# Mutations in a nanobody designed against a microsporidian PPPDE domain-containing protein

The target is a PPPDE domain-containing protein from Microsporidia.

Target sequence: MHNEVVLRVYDLSNGQAKAISKKLLGVQLDGIWHTSIEVFGSEYFFSTQIMKCVPGMTKYGLPVHVHNLGASNKTIVELEEELSKLKKKFNFKTYNVLLNNCNHFSDDVVFFLLEKNLPKYIMEIHESVLRTPLAASFIGMGNQFNPGAE

Starting nanobody, numbered sequentially along the chain: QVQLVESGGGLVQAGGSLRLSCTASGRTSGIQVMAWFRQAPGKERDRVSAILWYSGSTWYHDSVKGRFTISRDNAKNTVYLQMNSLKPEDTAVYYCAAGYIEDAKKAEDYDYWGQGTQVTVSS

Folding the sequences together gives this model.
Amino acid sequence: MHNEVVLRVYDLSNGQAKAISKKLLGVQLDGIWHTSIEVFGSEYFFSTQIMKCVPGMTKYGLPVHVHNLGASNKTIVELEEELSKLKKKFNFKTYNVLLNNCNHFSDDVVFFLLEKNLPKYIMEIHESVLRTPLAASFIGMGNQFNPGAE
Amino acid sequence: QVQLVESGGGLVQAGGSLRLSCTASGRTSGIQVMAWFRQAPGKERDRVSAILWYSGSTWYHDSVKGRFTISRDNAKNTVYLQMNSLKPEDTAVYYCAAGYIEDAKKAEDYDYWGQGTQVTVSS
Repeated sequence: MHNEVVLRVYDLSNGQAKAISKKLLGVQLDGIWHTSIEVFGSEYFFSTQIMKCVPGMTKYGLPVHVHNLGASNKTIVELEEELSKLKKKFNFKTYNVLLNNCNHFSDDVVFFLLEKNLPKYIMEIHESVLRTPLAASFIGMGNQFNPGAE
Repeated sequence: QVQLVESGGGLVQAGGSLRLSCTASGRTSGIQVMAWFRQAPGKERDRVSAILWYSGSTWYHDSVKGRFTISRDNAKNTVYLQMNSLKPEDTAVYYCAAGYIEDAKKAEDYDYWGQGTQVTVSS
């Protein structure tokens, strides 16, 4: 019914990453991205667990980018079955800000729905931070550091 | 949708060495730990060694510490277990495992498993 797949991109830093990241981290970041997937009349995202809400009703404010990724040939039943399987990969225990976060969830969902990956700029942030000396600190926080959480 | 393929098992005399390998394929993003388990006849499957996917931090069971070395080749998406100074009590089926939980310790904490490779150490 609503089979177009819409990616919403939010900047958790509210523009601060773009302004100060080079000075603080030694690498330029254009934002701290959180993403969600809107399809079949709902918005799906991973924070501490996989969430489903009315589109536009997330706590993350207005998206800074919205992408229509195309129409899926999957049904809502097939998506809900896939989300059930994804719970073992995406939950409170498995969250990691650099290695397994909301954007990895969105990428897996888009791949299931369309056999595509997210626009490259979203995941490039992770690669950029991983190349800095600070990566070990962020990775080591494990699930204790989740900027997308309540 | 992660597949793990082990190799390198076999028959070896006590005091000998073997190197096991485990190659991960598929959508491997989110894997935070890889480990080797072993199961001897009549015993439970026990964790032998583990390595954190990105930091490279390692753990060893006391019974193998100093004799076994776990390592990872990032370019090949492969984890190795170098087993030196093998003893008859090391005889077991060895399993590669991968998990989404960084502090995974028990078999139940791991999400993907290889088929296992037999290691037999003769006296």

None of these binders has been made or assayed, and all structures and effects on binding are predictions.

## 1. Position 29

The first candidate changes S to T at position 29 in CDR1, where serine hydrogen-bonds to target K89 through backbone and side chain. The mutation is predicted to be harmless, but brings no gain and is not kept. T29 makes the same bonds, probably because it retains a hydroxyl.

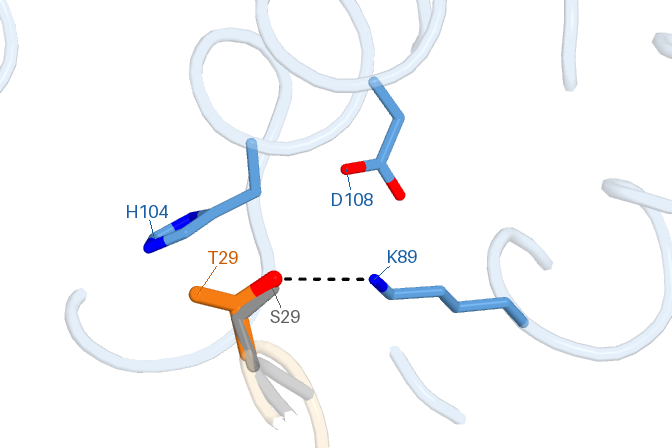
S to T at position 29 near target K89, H104 and D108, with the old side chain gray, the new one orange and target residues blue. The close-ups each come from a single predicted structure, whose polar contacts are dashed; the text counts only contacts that most of the models share.

## 2. Positions 100 and 111

Two CDR3 mutations are combined: Y to R at position 100 and D to N at position 111. Binder Y100 lies against target K88, K89 and T94, while binder D111 only grazes K88. The pair is expected to reduce affinity sharply and is dropped. No reliable binding mode emerges. Added positive charge may be unwelcome beside the lysines, although the mutations' effects cannot be separated.

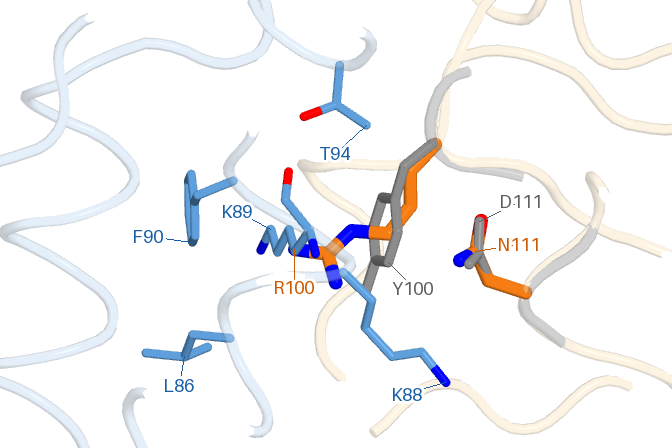
Y to R at position 100 and D to N at position 111, overlaid on the earlier pose near target K88, K89 and T94.

## 3. Position 102

This candidate changes E to Q at position 102, a CDR3 residue that brushes target G142. Predicted binding is essentially unchanged, so the working design stands. The pose shifts, and Q102 packs against target N143 and Q144 and hydrogen-bonds to their backbone, without evident benefit.

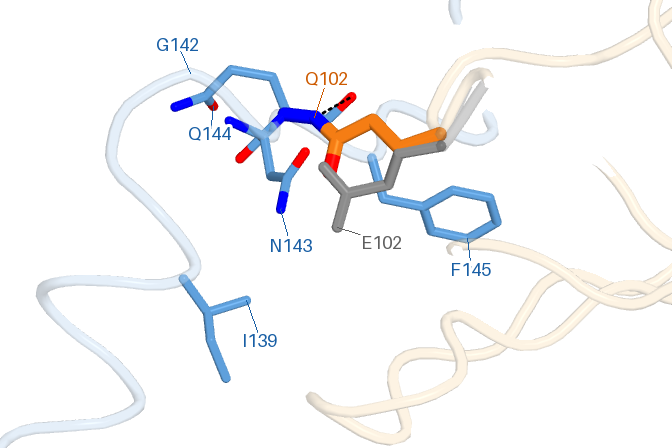
E to Q at position 102, with target G142, N143 and Q144.

## 4. Position 27

In CDR1, R27 forms salt bridges with target D107 and D108 and rests against target F111. Changing R to N at position 27 is predicted to weaken binding, and arginine stays. N27 only hydrogen-bonds to D108; a short, neutral amide presumably cannot replace arginine's charge and reach.

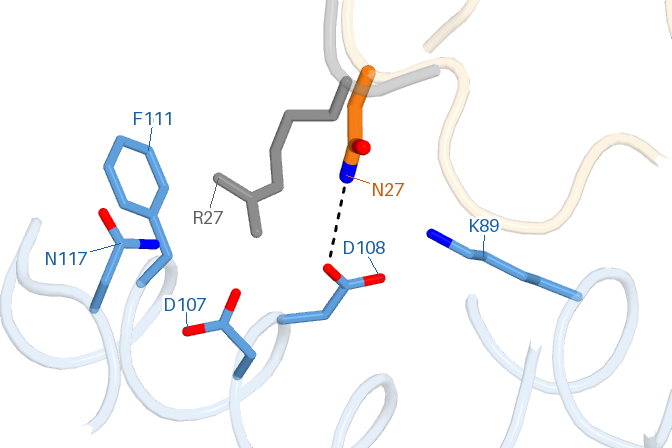
R to N at position 27, with target D107, D108 and F111.

## 5. Position 100

A single mutation, Y to Q at position 100, replaces the ring lying against target K88, K89 and T94. A large loss of affinity is expected, and the candidate is rejected. Its placement is uncertain, perhaps because glutamine lacks a broad face for packing against the lysines' hydrocarbon segments.

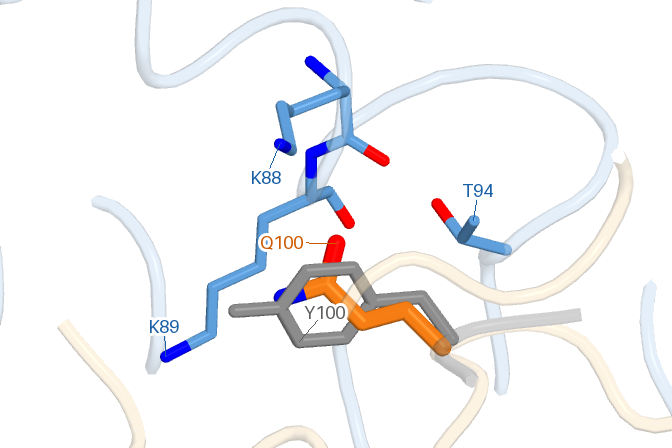
Y to Q at position 100, overlaid on the earlier pose near target K88, K89 and T94.

## 6. Positions 54 and 100

Here Y to F at position 54 accompanies Y to Q at position 100. In CDR2, Y54 contacts target L99, while Y100 contacts K88, K89 and T94. The combination is predicted to be very harmful and is discarded. No dependable pose is found, as with Q100 alone, so little can be inferred about F54.

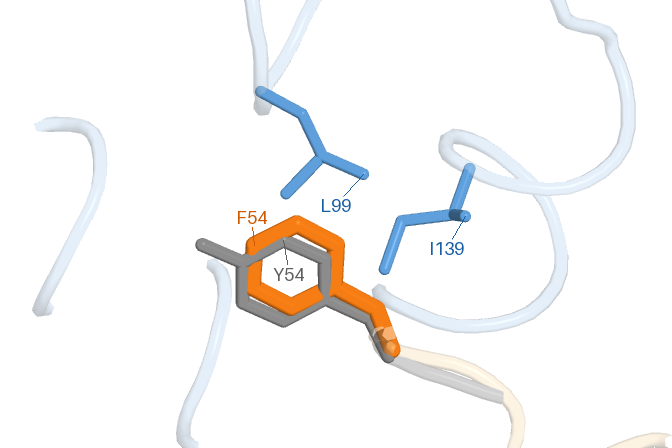
Y to F at position 54, overlaid on the earlier pose near target L99 and I139.

## 7. Position 27

The mutation R to S at position 27 replaces the partner of target D107, D108 and F111. It is predicted to weaken binding greatly and is not adopted. The complex cannot be modelled with confidence; serine is probably too short, besides being uncharged.

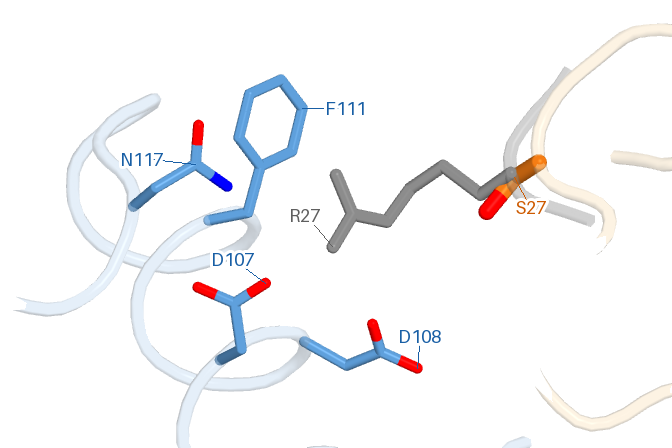
R to S at position 27, with target D107, D108 and F111.

## 8. Position 55

S55 in CDR2 has no consistent contact with the target. Changing S to L at position 55 is expected to enhance affinity, and this candidate becomes the working design. L55 packs against target A136 and I139, probably covering a nonpolar helical patch that the small, polar serine leaves exposed.

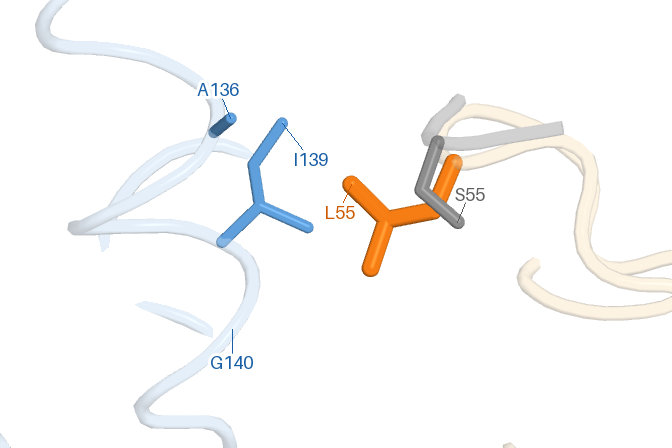
S to L at position 55, with target A136, I139 and G140.

## 9. Position 100

Changing Y to F at position 100 removes only the hydroxyl from the ring contacting target K88, K89 and T94. Binding is predicted to weaken severely, so tyrosine is retained. No convincing pose remains. The hydroxyl seems to matter, although tyrosine's packing contacts do not explain why.

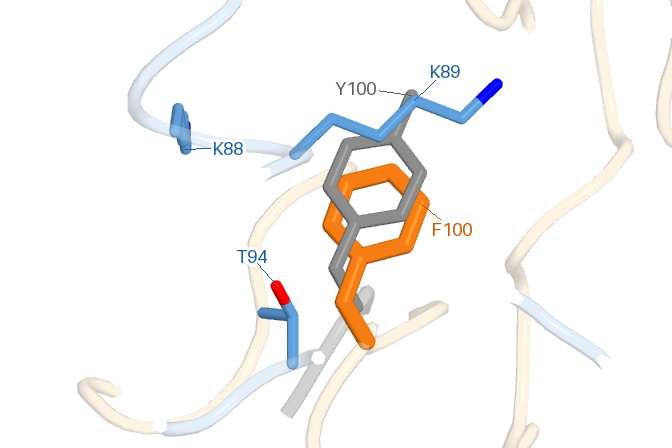
Y to F at position 100, with target K88, K89 and T94.

## 10. Positions 30 and 100

This candidate pairs G to W at position 30 with Y to H at position 100. G30 in CDR1 lightly touches target K89, L99 and N100, and binder Y100 lies against K88, K89 and T94. Together they are expected to reduce affinity markedly, and neither is kept. The binding mode is unresolved. Tryptophan may crowd the interface, histidine may substitute poorly for tyrosine, or both.

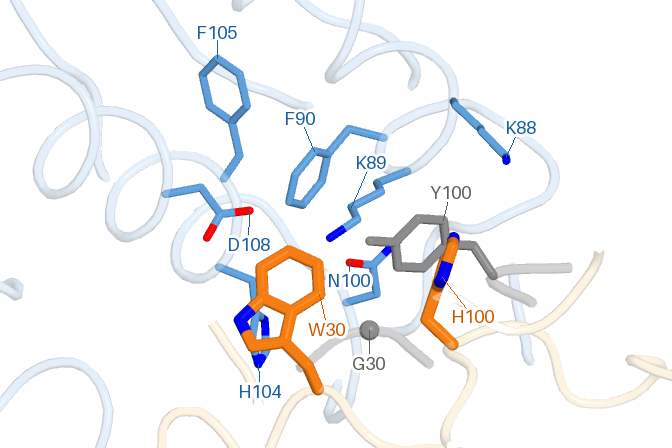
G to W at position 30 and Y to H at position 100, with target K88, K89, N100 and H104.

## 11. Position 27

Next, R to I at position 27 puts a branched hydrocarbon where arginine meets target D107, D108 and F111. The prediction is for much weaker binding, leaving the working design as it is. No trustworthy pose results, plausibly because isoleucine offers the aspartates no polar partner.

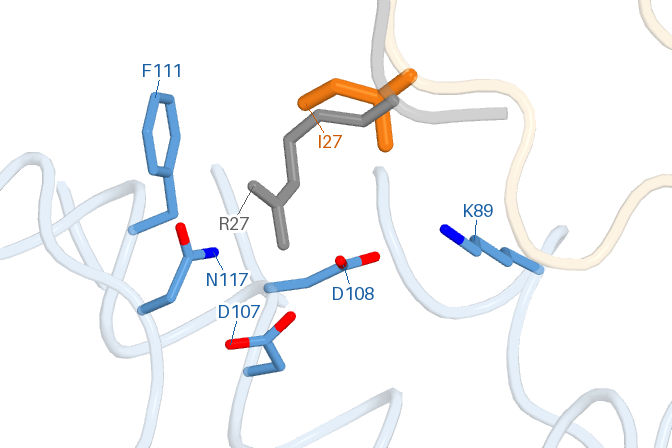
R to I at position 27, with target D107, D108 and F111.

## 12. Position 102

E to Q at position 102 is now tried with L55 present, where E102 has no stable target contact. Affinity is expected to stay about level, and glutamate remains. In a shifted pose, Q102 hydrogen-bonds to the backbone of target I139, and binder L52, W59 and D111 pack against target F145, P147 and K88, respectively. Binder S29 loses a hydrogen bond to K89, so gains and losses may cancel.

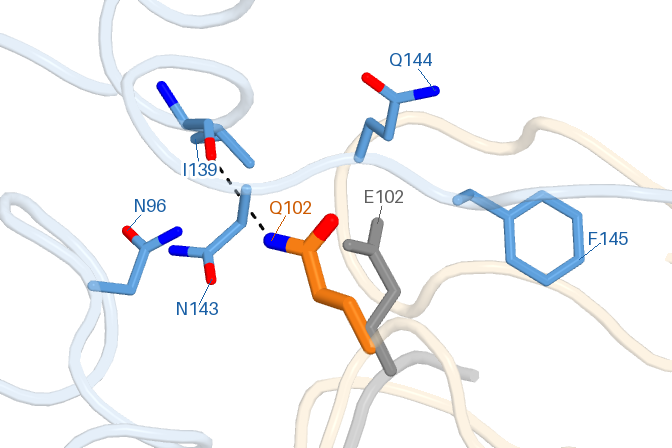
E to Q at position 102, with target I139, N143, Q144 and F145.

## 13. Position 27

With Y replacing R at position 27, an aromatic residue takes the site contacting target D107, D108 and F111. The mutation is predicted to be strongly harmful and is set aside. The nanobody has no well-defined placement, suggesting that a ring near F111 cannot compensate for the salt bridges.

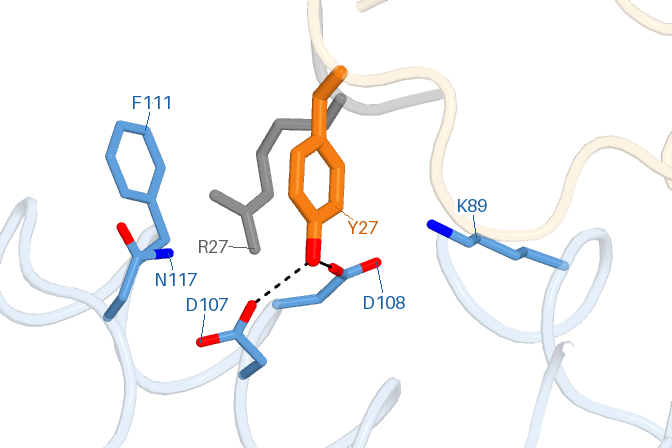
R to Y at position 27, with target D107, D108 and F111.

## 14. Positions 29 and 54

S to T at position 29 is combined with Y to P at position 54. The original residues hydrogen-bond to target K89 and pack against target L99, respectively. The pair is predicted to be neutral and is not carried forward. T29 preserves the bonds, and P54 contacts L99 and I139, while binder I101 loses contact with target K93. Position 54 apparently does not require an aromatic ring.

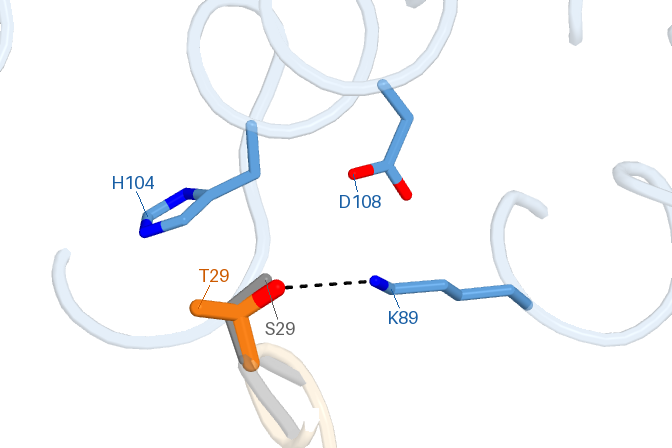
S to T at position 29, with target K89, H104 and D108.

## 15. Position 53

This candidate changes W to P at position 53, a CDR2 residue without lasting target contact. It is predicted to strengthen binding substantially and becomes the working design. P53 makes no consistent contact either, so contacts do not explain the gain. Proline restricts the backbone and may hold neighboring Y54 and L55 in a favorable arrangement.

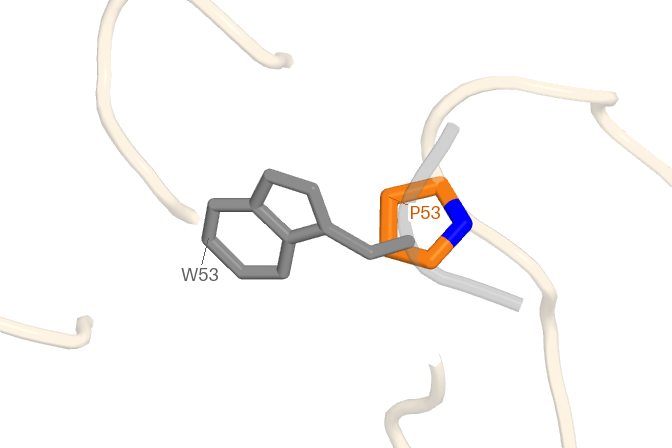
W to P at position 53, with no target residue near enough to draw.

## 16. Positions 29 and 101

S to T at position 29 is paired with I to A at position 101 in CDR3. S29 hydrogen-bonds to target K89, and I101 packs against target K93. The candidate is expected to enhance affinity, and both mutations are kept. T29 maintains the bonds, while A101 only skims K93 and T94. A smaller residue may let CDR3 settle more easily, and T29 alone is neutral in candidate 1, but A101 is never tried alone, so the gain belongs to the pair.

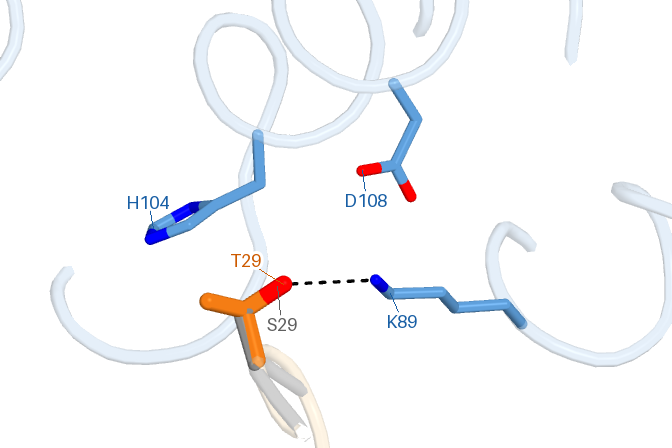
S to T at position 29, with target K89, H104 and D108.

## The resulting design and the target's preferences

Candidate 16 is the best overall, carrying T29, P53, L55 and A101. Its interface is modelled with confidence, and it is predicted to bind far more strongly than the starting nanobody.

Final sequence: QVQLVESGGGLVQAGGSLRLSCTASGRTTGIQVMAWFRQAPGKERDRVSAILPYLGSTWYHDSVKGRFTISRDNAKNTVYLQMNSLKPEDTAVYYCAAGYAEDAKKAEDYDYWGQGTQVTVSS

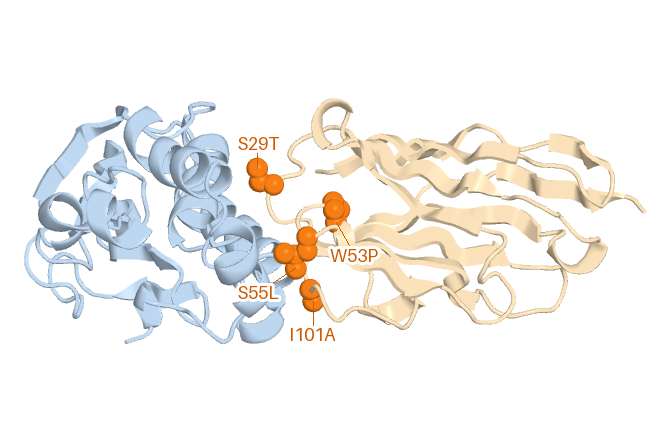
The final complex, with the target pale blue, the nanobody pale orange and side chains that differ from the start as orange spheres.

In CDR1, the predictions favor a long, positively charged arginine at position 27, facing target D107, D108 and F111. They also favor a small hydroxyl residue at position 29 to bond with target K89. Binder Q32, which is never varied, hydrogen-bonds to the backbone of target T94 and packs against L99.

In CDR2, the predictions favor nonpolar packing: leucine at position 55 against target A136, I139 and G140, and a residue such as tyrosine at position 54 against L99. Proline is preferred at position 53, possibly for loop shape. In CDR3, they favor tyrosine at position 100 against target K89 and T94, with alanine at 101 supported only alongside T29.

The clearest changes to avoid are replacing R27 with a neutral residue and replacing Y100, even with phenylalanine. Extra contacts from glutamine at position 102 bring no predicted advantage.